The target is an RNA polymerase sigma-70 factor from Allomuricauda, a member of the protein family that directs bacterial RNA polymerase to promoters. The binding site is mostly helical and mixes hydrophobic side chains with charged ones. The binder is a 66-residue minibinder with three helices.

Target sequence: MPENDQELLSRLQNDDEVAYKWIYSRYAEKLFLYAMNILKHQEICEDIIQNVFIQLWEKRKENNITHLKPYLYQSVKFQVFKSFRNQHFKQEDLTRLNLVDASLNASRQIEFDELESLINSLVDKLTPKCREIFIMSRFEEKSNKQIAEELGMSIQTVKNQVSKAIKKLREQMTQEQIVIYPIIIFMLTL

Starting binder: MNSEETKKHIKFALKYLILITDNEDIVKALRKLKKKIDKSKSDDAVEEIKEEFYDVVSAFLDDESK

Folding the sequences together gives this model.
């Protein structure tokens, strides 16, 4: 008998197919209804739920999943967004998405502040040289050529340092923070 | 949401994406759009920028899904 999501997640990450089936039983209908409230297209929503669970299994060890329920709902939002991109969406479709997501807006406001604070703290942990180059590139929006000229280094060295900084930031971020949050931010513009 | 709130959210999104994106073509598109939003003065300009923002977010997500 599965007790809680943290136990199921741990078992899933150890290749436990029974845990996978329990996660499906617990969430599939709820996720389907969530997608249906937005898209109102049964066959598309069925495909979305199927893809979410296929990805959960395939990437169970590659993902830094800390909380199962938020991960699954954010994965559905991503698939819904891809569905909009692959089809001509209507204003009422976007309005429905905003209304469904409005129930989460208070927590999302807090999440934006937390995300900004996280980024600043991660930048502070970069080595002084790497941080200087990253700030010039991403905060001051200088080209790689400008940075190379100002610091007396090759353009390739600048590119390598920026890539290194971004990799270090991403190592401390979840896939939800990298992938789902841009979708959430976009939806707030609607 | 009014145009000023829309601009605020787009500016935040562009800042965030620029910080985490390693793909130089996407960074270039994000920077161009950020410049456009900073200079925008009409509701029509903001609506055009929203469509470009959707395209750039879609490109980012495609790049991340690889």
């Amino acid at each position: 008998m599965p007790e809680n999501d943290q136990e199921l997640l741990s078992r899933l990450q150890n290749d436990d197919e029974v845990a996978y089936k329990w996660i499906y039983s617990r969430y599939a209908e709820k996720l389907f209804l969530y997608a249906m409230n937005i898209l109102k297209h049964q066959e598309i929503c069925e495909d979305i739920i199927q893809n979410v669970f296929i990805q959960l299994w395939e990437k169970r060890k590659e993902n830094n999943i800390t909380h199962l329920k938020p991960y699954l709902y954010q994965s559905v939002k991503f698939q819904v967004f891809k569905s909009f991109r692959n089809q001509h969406f209507k204003q009422e479709d976007l309005t429905r998405l905003n209304l469904v997501d409005a129930s989460l807006n208070a927590s999302r406001q807090i999440e934006f502040d937390e995300l900004e604070s996280l980024i600043n703290s991660l930048v502070d942990k970069l080595t002084p040289k790497c941080r200087e180059i990253f700030i010039m590139s991403r905060f001051e929006e200088k080209s790689n050529k400008q940075i190379a000229e100002e610091l007396g280094m090759s353009i390739q060295t600048v590119k390598n340092q920026v890539s290194k900084a971004i990799k270090k930031l991403r190592e401390q971020m979840t896939q939800e923070q990298i992938v789902i949050y841009p979708i959430i931010i976009f939806m707030l513009t609607l | 949401m009014n145009s000023e709130e829309t601009k605020k959210h787009i500016k935040f999104a562009l800042k965030y994406l620029i910080l985490i994106t390693d793909n130089e073509d996407i960074v270039k598109a994000l920077r161009k759009l950020k410049k456009k939003i900073d200079k925008s003065k009409s509701d029509d300009a903001v609506e055009e920028i929203k469509e470009e923002f959707y395209d750039v977010v879609s490109a980012f997500l495609d790049d991340e899904s690889k």

All structures and changes in binding described here come from computer prediction, with no laboratory measurement. Each variant is built from and compared with the parent, the best design so far. Substituted residues belong to the binder, and the partners they contact belong to the target.

Problem: Ile18, in helix 1, lies against target Arg138 and hydrogen-bonds to it through its own backbone. Phe53, in helix 3, rests on Phe186. What does Ile18→Leu + Phe53→Tyr do?

Solution: The pair is predicted to be tolerated, and the parent stays. Both new residues keep the old contacts, as their similar shapes would suggest.

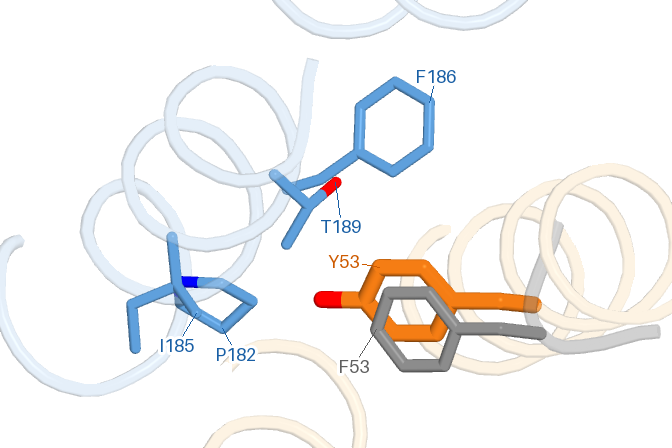
Phe53→Tyr near target Phe186, with the old side chain gray, the new one orange and target residues blue. The close-ups each come from a single predicted structure, whose polar contacts are dashed; the text goes by what most predictions agree on, which may be fewer bonds.

Problem: In helix 1, Thr6 grazes target Thr189, Lys15 forms a salt bridge with Glu116, and Tyr16 contacts Leu115, Ile119, Met173, Pro182 and the Gln177 backbone. In helix 2, Arg31 meets Glu141 and the Ser137 backbone, close to Arg138. How does Thr6→Arg + Lys15→Phe + Tyr16→His + Arg31→Phe fare?

Solution: It ranks higher and becomes the parent. Arg6 hydrogen-bonds to the target's Thr189 backbone, Phe15 trades the salt bridge for contact with Phe139, and His16 retains Leu115, Pro182 and the Gln177 bond. Phe31 lies against Arg138 and Glu141. Relief of repulsion between the two arginines and added hydrophobic contact may both help, but their shares cannot be separated.

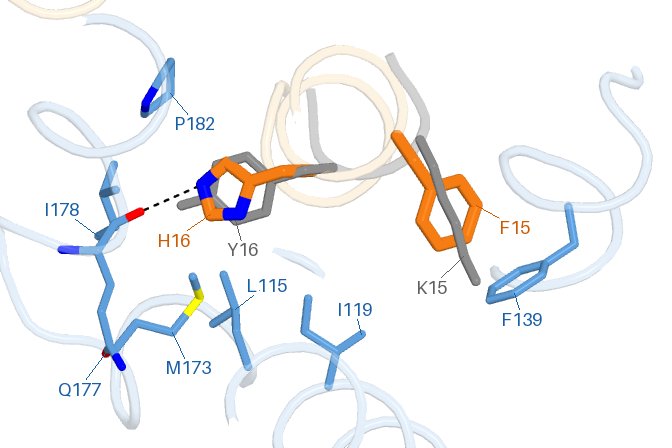
Tyr16→His and Lys15→Phe among target Leu115, Phe139, Gln177 and Pro182.

Problem: His9 touches target Phe112 and Val27 touches Arg138, while Lys35 and Asp62 only brush Glu141 and Phe78, respectively. What follows from His9→Phe + Val27→Thr + Lys35→Val + Asp62→Asn?

Solution: The modelled interaction gets much weaker, and the variant is dropped. Phe9 adds contact with target Ile185, Thr27 hydrogen-bonds to Arg138, and Val35 and Asn62 have no lasting partner. These modest changes do not explain so large a fall.

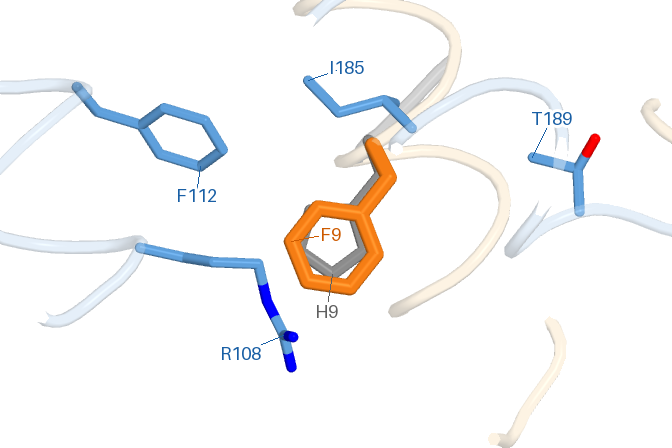
His9→Phe beside target Phe112 and Ile185.

Problem: His9 sits against target Phe112, and Leu19, late in helix 1, against Ile119, Phe134 and Phe139. Where does His9→Arg + Leu19→Val rank?

Solution: It ranks better and is the new parent. Arg9 spans target Phe112 and Thr189, while Val19 keeps only Phe134, and binder Ala13 gains contact with Phe186. Arginine's reach may help, or the smaller valine may let the helix settle differently.

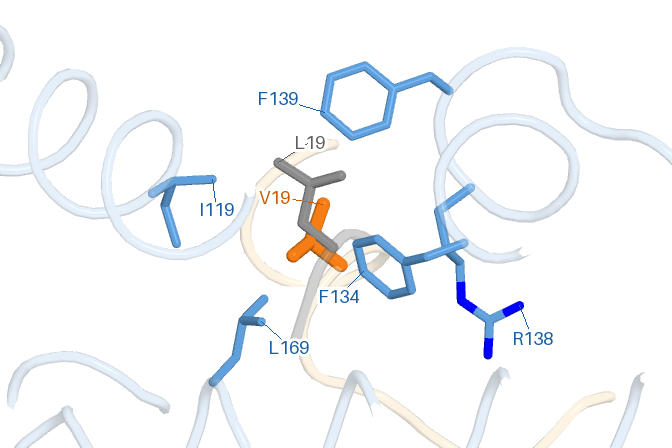
Leu19→Val near target Ile119, Phe134 and Phe139.

Problem: In helix 3, Lys50 leans on target Leu190 and Glu51 hydrogen-bonds to His88. What is the effect of Lys50→Ala + Glu51→Asp?

Solution: The change is predicted to be harmless but brings no gain, so it is not kept. Ala50 scarcely reaches target Leu190, and Asp51 loses the hydrogen bond. Both original contacts appear dispensable.

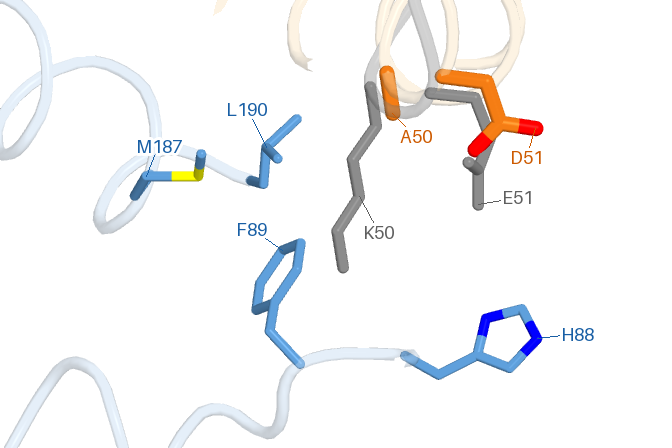
Lys50→Ala and Glu51→Asp near target His88 and Leu190.

Problem: Phe12 covers target Phe112, Leu115 and Glu116. His16 contacts Leu115, Ile119 and Pro182 and hydrogen-bonds to the Gln177 backbone. How does Phe12→Ile + His16→Leu compare?

Solution: It ranks level with the parent, which is retained. Ile12 makes only glancing contacts, and Leu16 keeps the hydrophobic partners without the hydrogen bond. Binder Phe15 gains target Ile119, perhaps offsetting the losses.

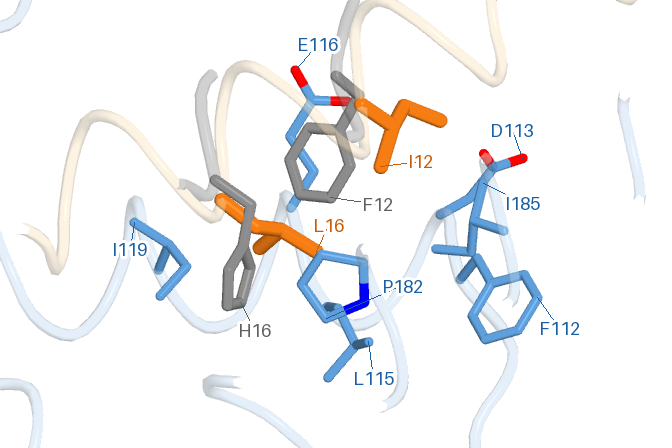
His16→Leu and Phe12→Ile beside target Phe112, Leu115, Ile119 and Pro182.

Problem: Ile18 holds target Arg138 by side-chain contact and a backbone hydrogen bond, and Lys50 touches Leu190. What happens with Ile18→Lys + Lys50→Ile?

Solution: The rank hardly moves, and the parent stands. Lys18 keeps both interactions, adds a bond to the target's Arg138 backbone and reaches Phe139, while Ile50 only skims the surface. Lysine's long hydrocarbon stem can probably stand in for isoleucine.

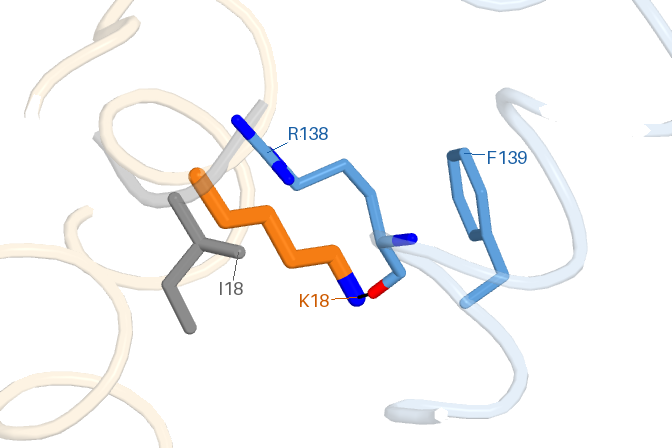
Ile18→Lys beside target Arg138 and Phe139.

Problem: Leu14, in helix 1, contacts target Phe186, and Lys35, in helix 2, now pairs with Glu141. What comes of Leu14→Met + Lys35→Arg?

Solution: The modelled interaction is about as strong as before, and neither substitution is adopted. Arg35 preserves the positive charge and the salt bridge. Met14 loses target Phe186, suggesting that this contact matters little.

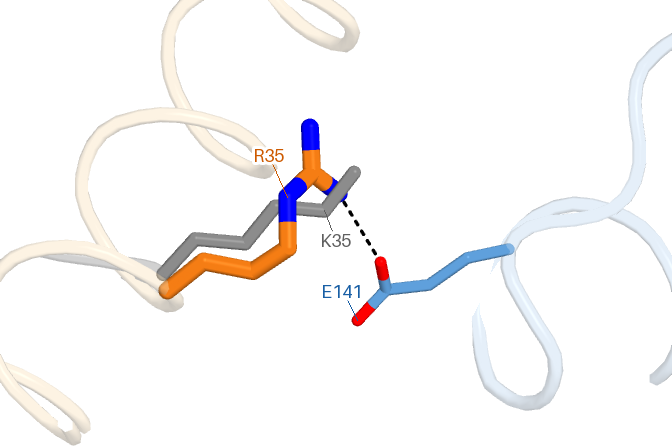
Lys35→Arg beside target Glu141.

Problem: Ile18 lies along target Arg138. Ile20, at the end of helix 1, nestles against Met173 and Ile178 while its backbone hydrogen-bonds to Arg170. What is predicted for Ile18→Trp + Ile20→Glu?

Solution: The pair is predicted to be severely damaging and is discarded. The binder cannot be placed reliably, so its new contacts are unknown. Burying a carboxylate among hydrophobic residues is a plausible cause, though tryptophan's bulk could also be responsible.

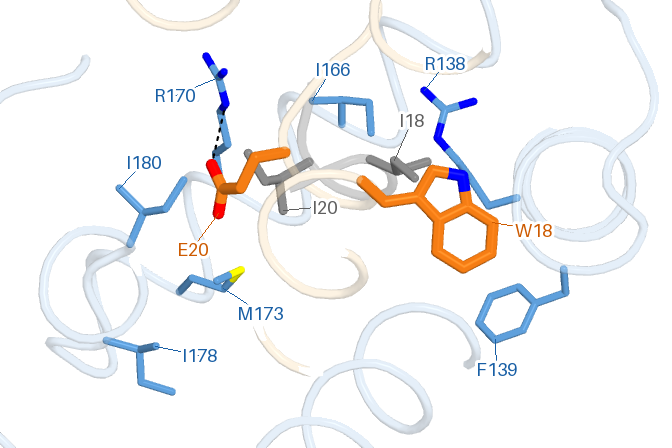
Ile20→Glu and Ile18→Trp with target Arg138, Arg170, Met173 and Ile178.

Problem: Arg9 stretches across target Phe112 and Thr189, whereas Ala59, in helix 3, has no regular partner. How does Arg9→Tyr + Ala59→Gly rank?

Solution: It ranks about the same, leaving the parent in place. Tyr9 retains only target Phe112, and Gly59 stays clear of the interface. Position 9 apparently needs no positive charge and can accept a ring.

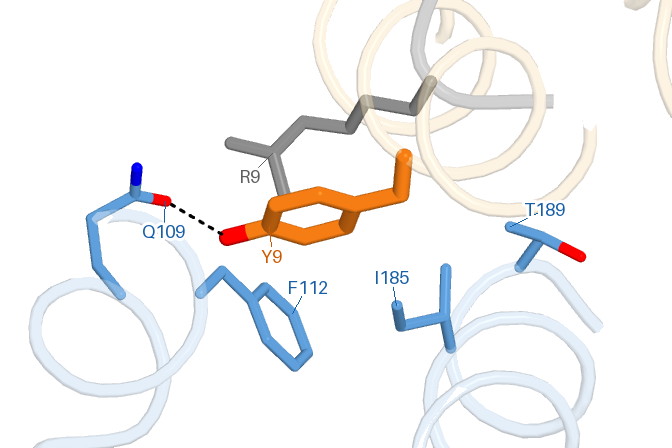
Arg9→Tyr near target Phe112 and Thr189.

Problem: Ile18 flanks target Arg138, and Glu51 hydrogen-bonds to His88. What does Ile18→Met + Glu51→Pro do?

Solution: This variant ranks lower and is set aside. Met18 keeps the backbone bond but no longer lies against target Arg138, and Pro51 has no partner. Since Asp51 lost the His88 bond without apparent cost, likelier causes are the looser fit at position 18 or proline distorting helix 3.

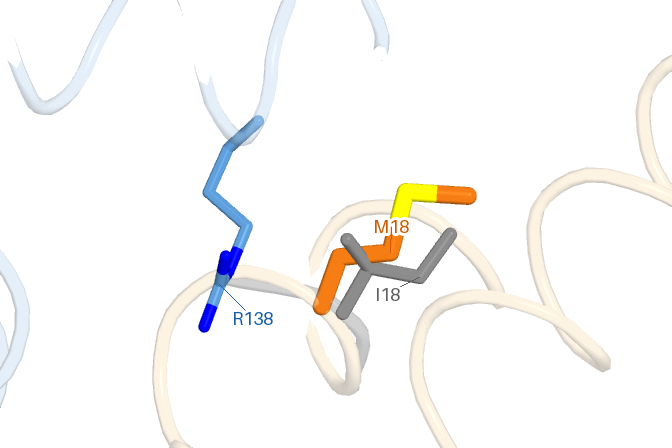
Ile18→Met beside target Arg138.

Problem: In helix 3, Val57 touches target Ile183, and the backbone of Ser65 hydrogen-bonds to Lys59. What is the result of Val57→Trp + Ser65→Asp?

Solution: Both are predicted to be tolerated together, and the parent is unchanged. Trp57 contacts target Phe81 and Ile183 and bonds to the Val179 backbone, while Asp65 forms a salt bridge with Lys82. There seems to be room for a large ring, but the added contacts bring no evident benefit.

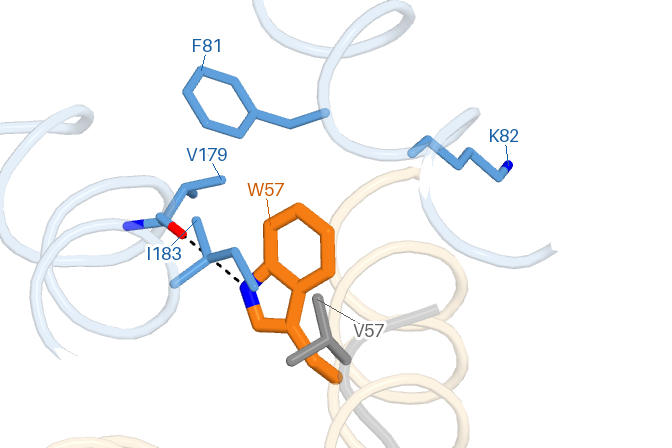
Val57→Trp among target Phe81, Val179 and Ile183.

Problem: Leu17, in helix 1, rests on target Pro182, and Ile20 meets Met173, Ile178 and Arg170. How does Leu17→Ile + Ile20→Val fare?

Solution: It ranks alongside the parent without replacing it. Both residues keep their partners, including the backbone bond from position 20 to target Arg170. Small changes of shape appear acceptable when the side chains stay hydrophobic.

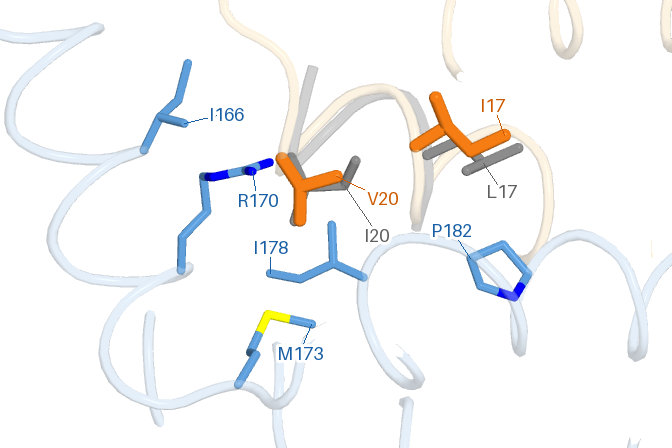
Ile20→Val and Leu17→Ile near target Arg170, Met173, Ile178 and Pro182.

Problem: Leu14 contacts target Phe186, and Leu17 contacts Pro182. What follows from Leu14→Phe + Leu17→Phe?

Solution: Predicted binding is essentially unchanged, so the leucines remain. Phe14 keeps target Phe186, and Phe17 adds Ile183 to Pro182. This nonpolar surface seems to accept rings about as readily as branched chains.

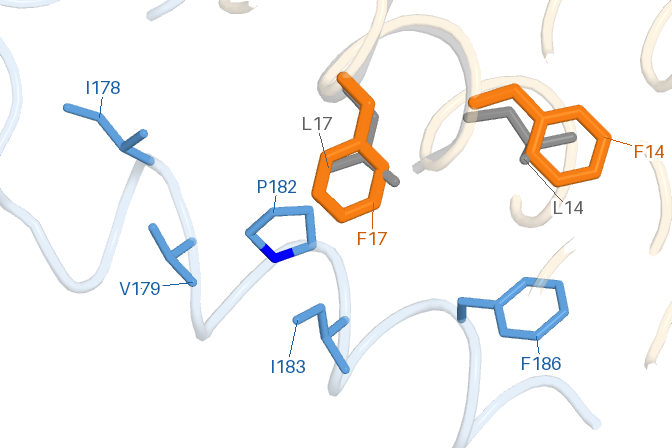
Leu17→Phe and Leu14→Phe near target Pro182, Ile183 and Phe186.

Problem: Ile10 contacts target Phe186 and Thr189. In helix 3, Tyr54 meets His88 and Met187, Ser58 grazes Arg85, and the Ser65 backbone bonds to Lys59. Where does Ile10→Leu + Tyr54→Gln + Ser58→Phe + Ser65→Ala rank?

Solution: It ranks neither higher nor lower and is not carried forward. Leu10 keeps only target Thr189, Gln54 shifts to Phe89 and Phe186, and Ala65 loses contact. Phe58 lies against Phe81, Arg85 and Phe89, possibly balancing the losses.

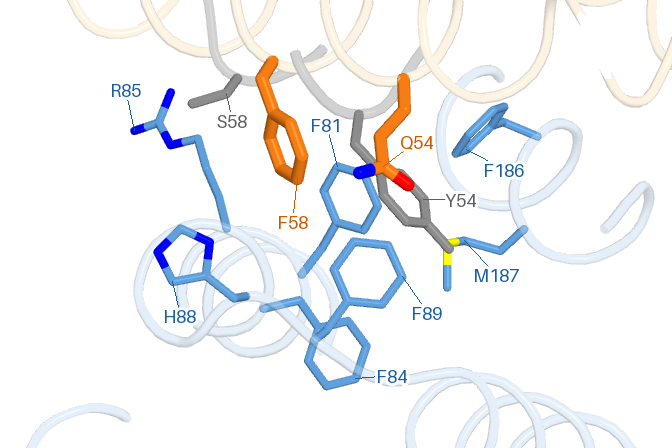
Tyr54→Gln and Ser58→Phe near target Phe81, Arg85, Phe89 and Phe186.

Problem: Leu17 sits on target Pro182, and Ile18 on Arg138. What is the effect of Leu17→Gln + Ile18→Leu?

Solution: The modelled interaction weakens, and the parent is kept. Both residues retain their partners, but binder Ile10 and Ala13 lose target Phe186. Leu18 was tolerated in an earlier background, so suspicion falls on Gln17, whose polar amide suits a nonpolar surface poorly.

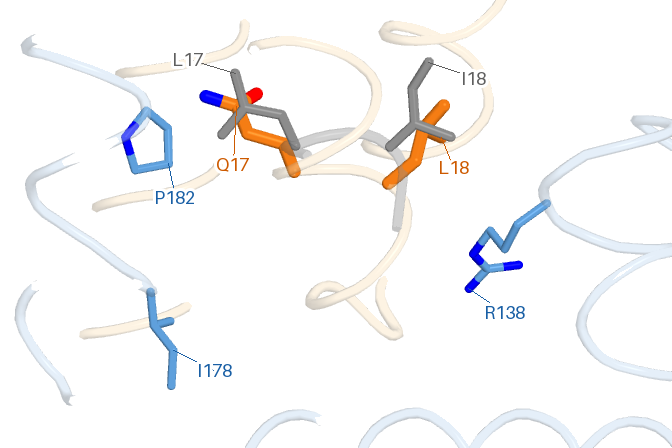
Ile18→Leu and Leu17→Gln near target Arg138 and Pro182.

Problem: Leu14 touches target Phe186, Ile18 touches Arg138, Glu51 bonds to His88, and Tyr54 meets His88 and Met187. What is predicted for Leu14→Tyr + Ile18→Asn + Glu51→Gln + Tyr54→Trp?

Solution: The set is predicted to be harmful and is dropped. Tyr14 hydrogen-bonds to target Glu141, Asn18 adds a bond to the Arg138 backbone, and Gln51 loses its partner. Trp54 contacts Phe84, Arg85, Phe89 and Phe186. Meanwhile, binder positions 10, 13 and 14 all lose Phe186, which may outweigh the additions, though no single substitution can be blamed.

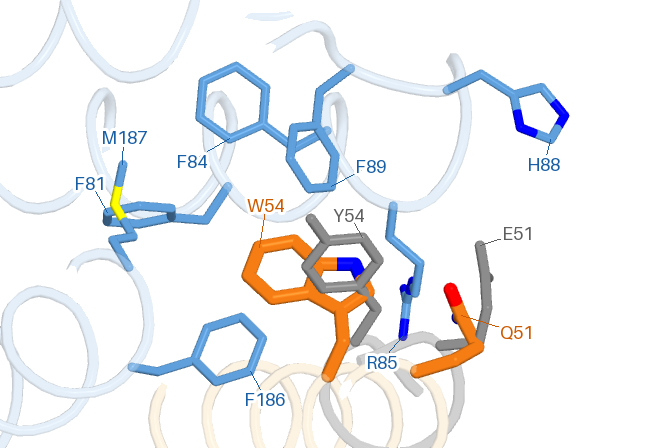
Tyr54→Trp and Glu51→Gln near target Phe84, Arg85, His88, Phe89 and Phe186.

Problem: Ala13, in helix 1, touches target Phe186. Asp22, in the following loop, hydrogen-bonds to Ser163 and contacts Ile166. How does Ala13→Val + Asp22→Tyr compare?

Solution: It ranks higher and becomes the parent. Val13 reaches target Ile185 as well as Phe186. Tyr22 gives up the hydrogen bond but lies across Ser163, Ile166 and Arg170. Both probably bury more nonpolar surface, and either could account for the gain.

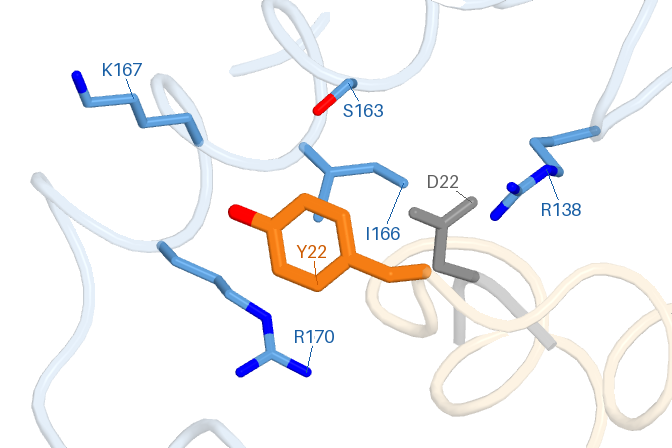
Asp22→Tyr beside target Ser163, Ile166 and Arg170.

This last variant is the best overall and ranks far above the starting binder, with a confidently predicted interface. It carries Thr6→Arg + His9→Arg + Ala13→Val + Lys15→Phe + Tyr16→His + Leu19→Val + Asp22→Tyr + Arg31→Phe.

Final binder: MNSEERKKRIKFVLFHLIVITYNEDIVKALFKLKKKIDKSKSDDAVEEIKEEFYDVVSAFLDDESK

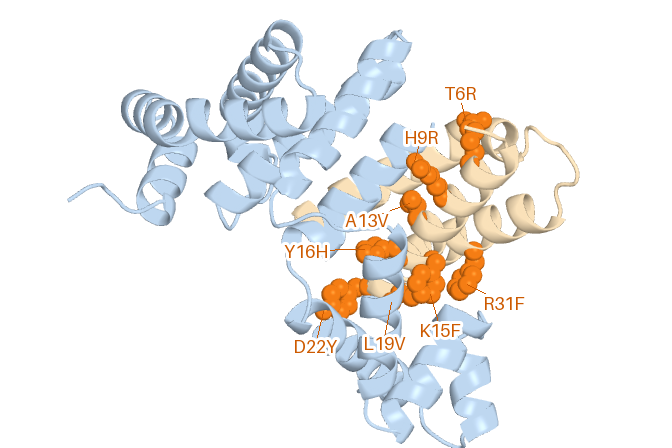
The whole final complex, with the target pale blue, the binder pale orange and side chains that differ from the start as orange spheres.

The predictions favor a binder that lays a largely hydrophobic helix 1 across target Leu115, Ile119, Phe134, Phe139, Met173, Ile178, Ile185 and Phe186. The preferred design has small branched side chains at binder positions 13, 19 and 20, a ring at 15, and histidine or leucine at 16. Backbone hydrogen bonds from positions 18 and 21 to target Arg138, and from 20 to Arg170, accompany this packing. Rings at 22 and 31 lie against those same arginines, while binder Arg6 and Arg9 reach target Thr189. Helix 3 covers target Phe81, Ile183 and Phe186 with hydrophobic residues at 53, 54, 57 and 61, but extra bulk at 57 or 58 brings no predicted gain.

Because every substitution is tested in company, the cautions are inferences. The predictions argue against a polar residue at binder position 17, a negative charge at 20, proline within helix 3, and arginine at 31 beside target Arg138. At position 18 they accept isoleucine, leucine or lysine, whereas tryptophan, methionine and asparagine appear only in lower-ranking variants.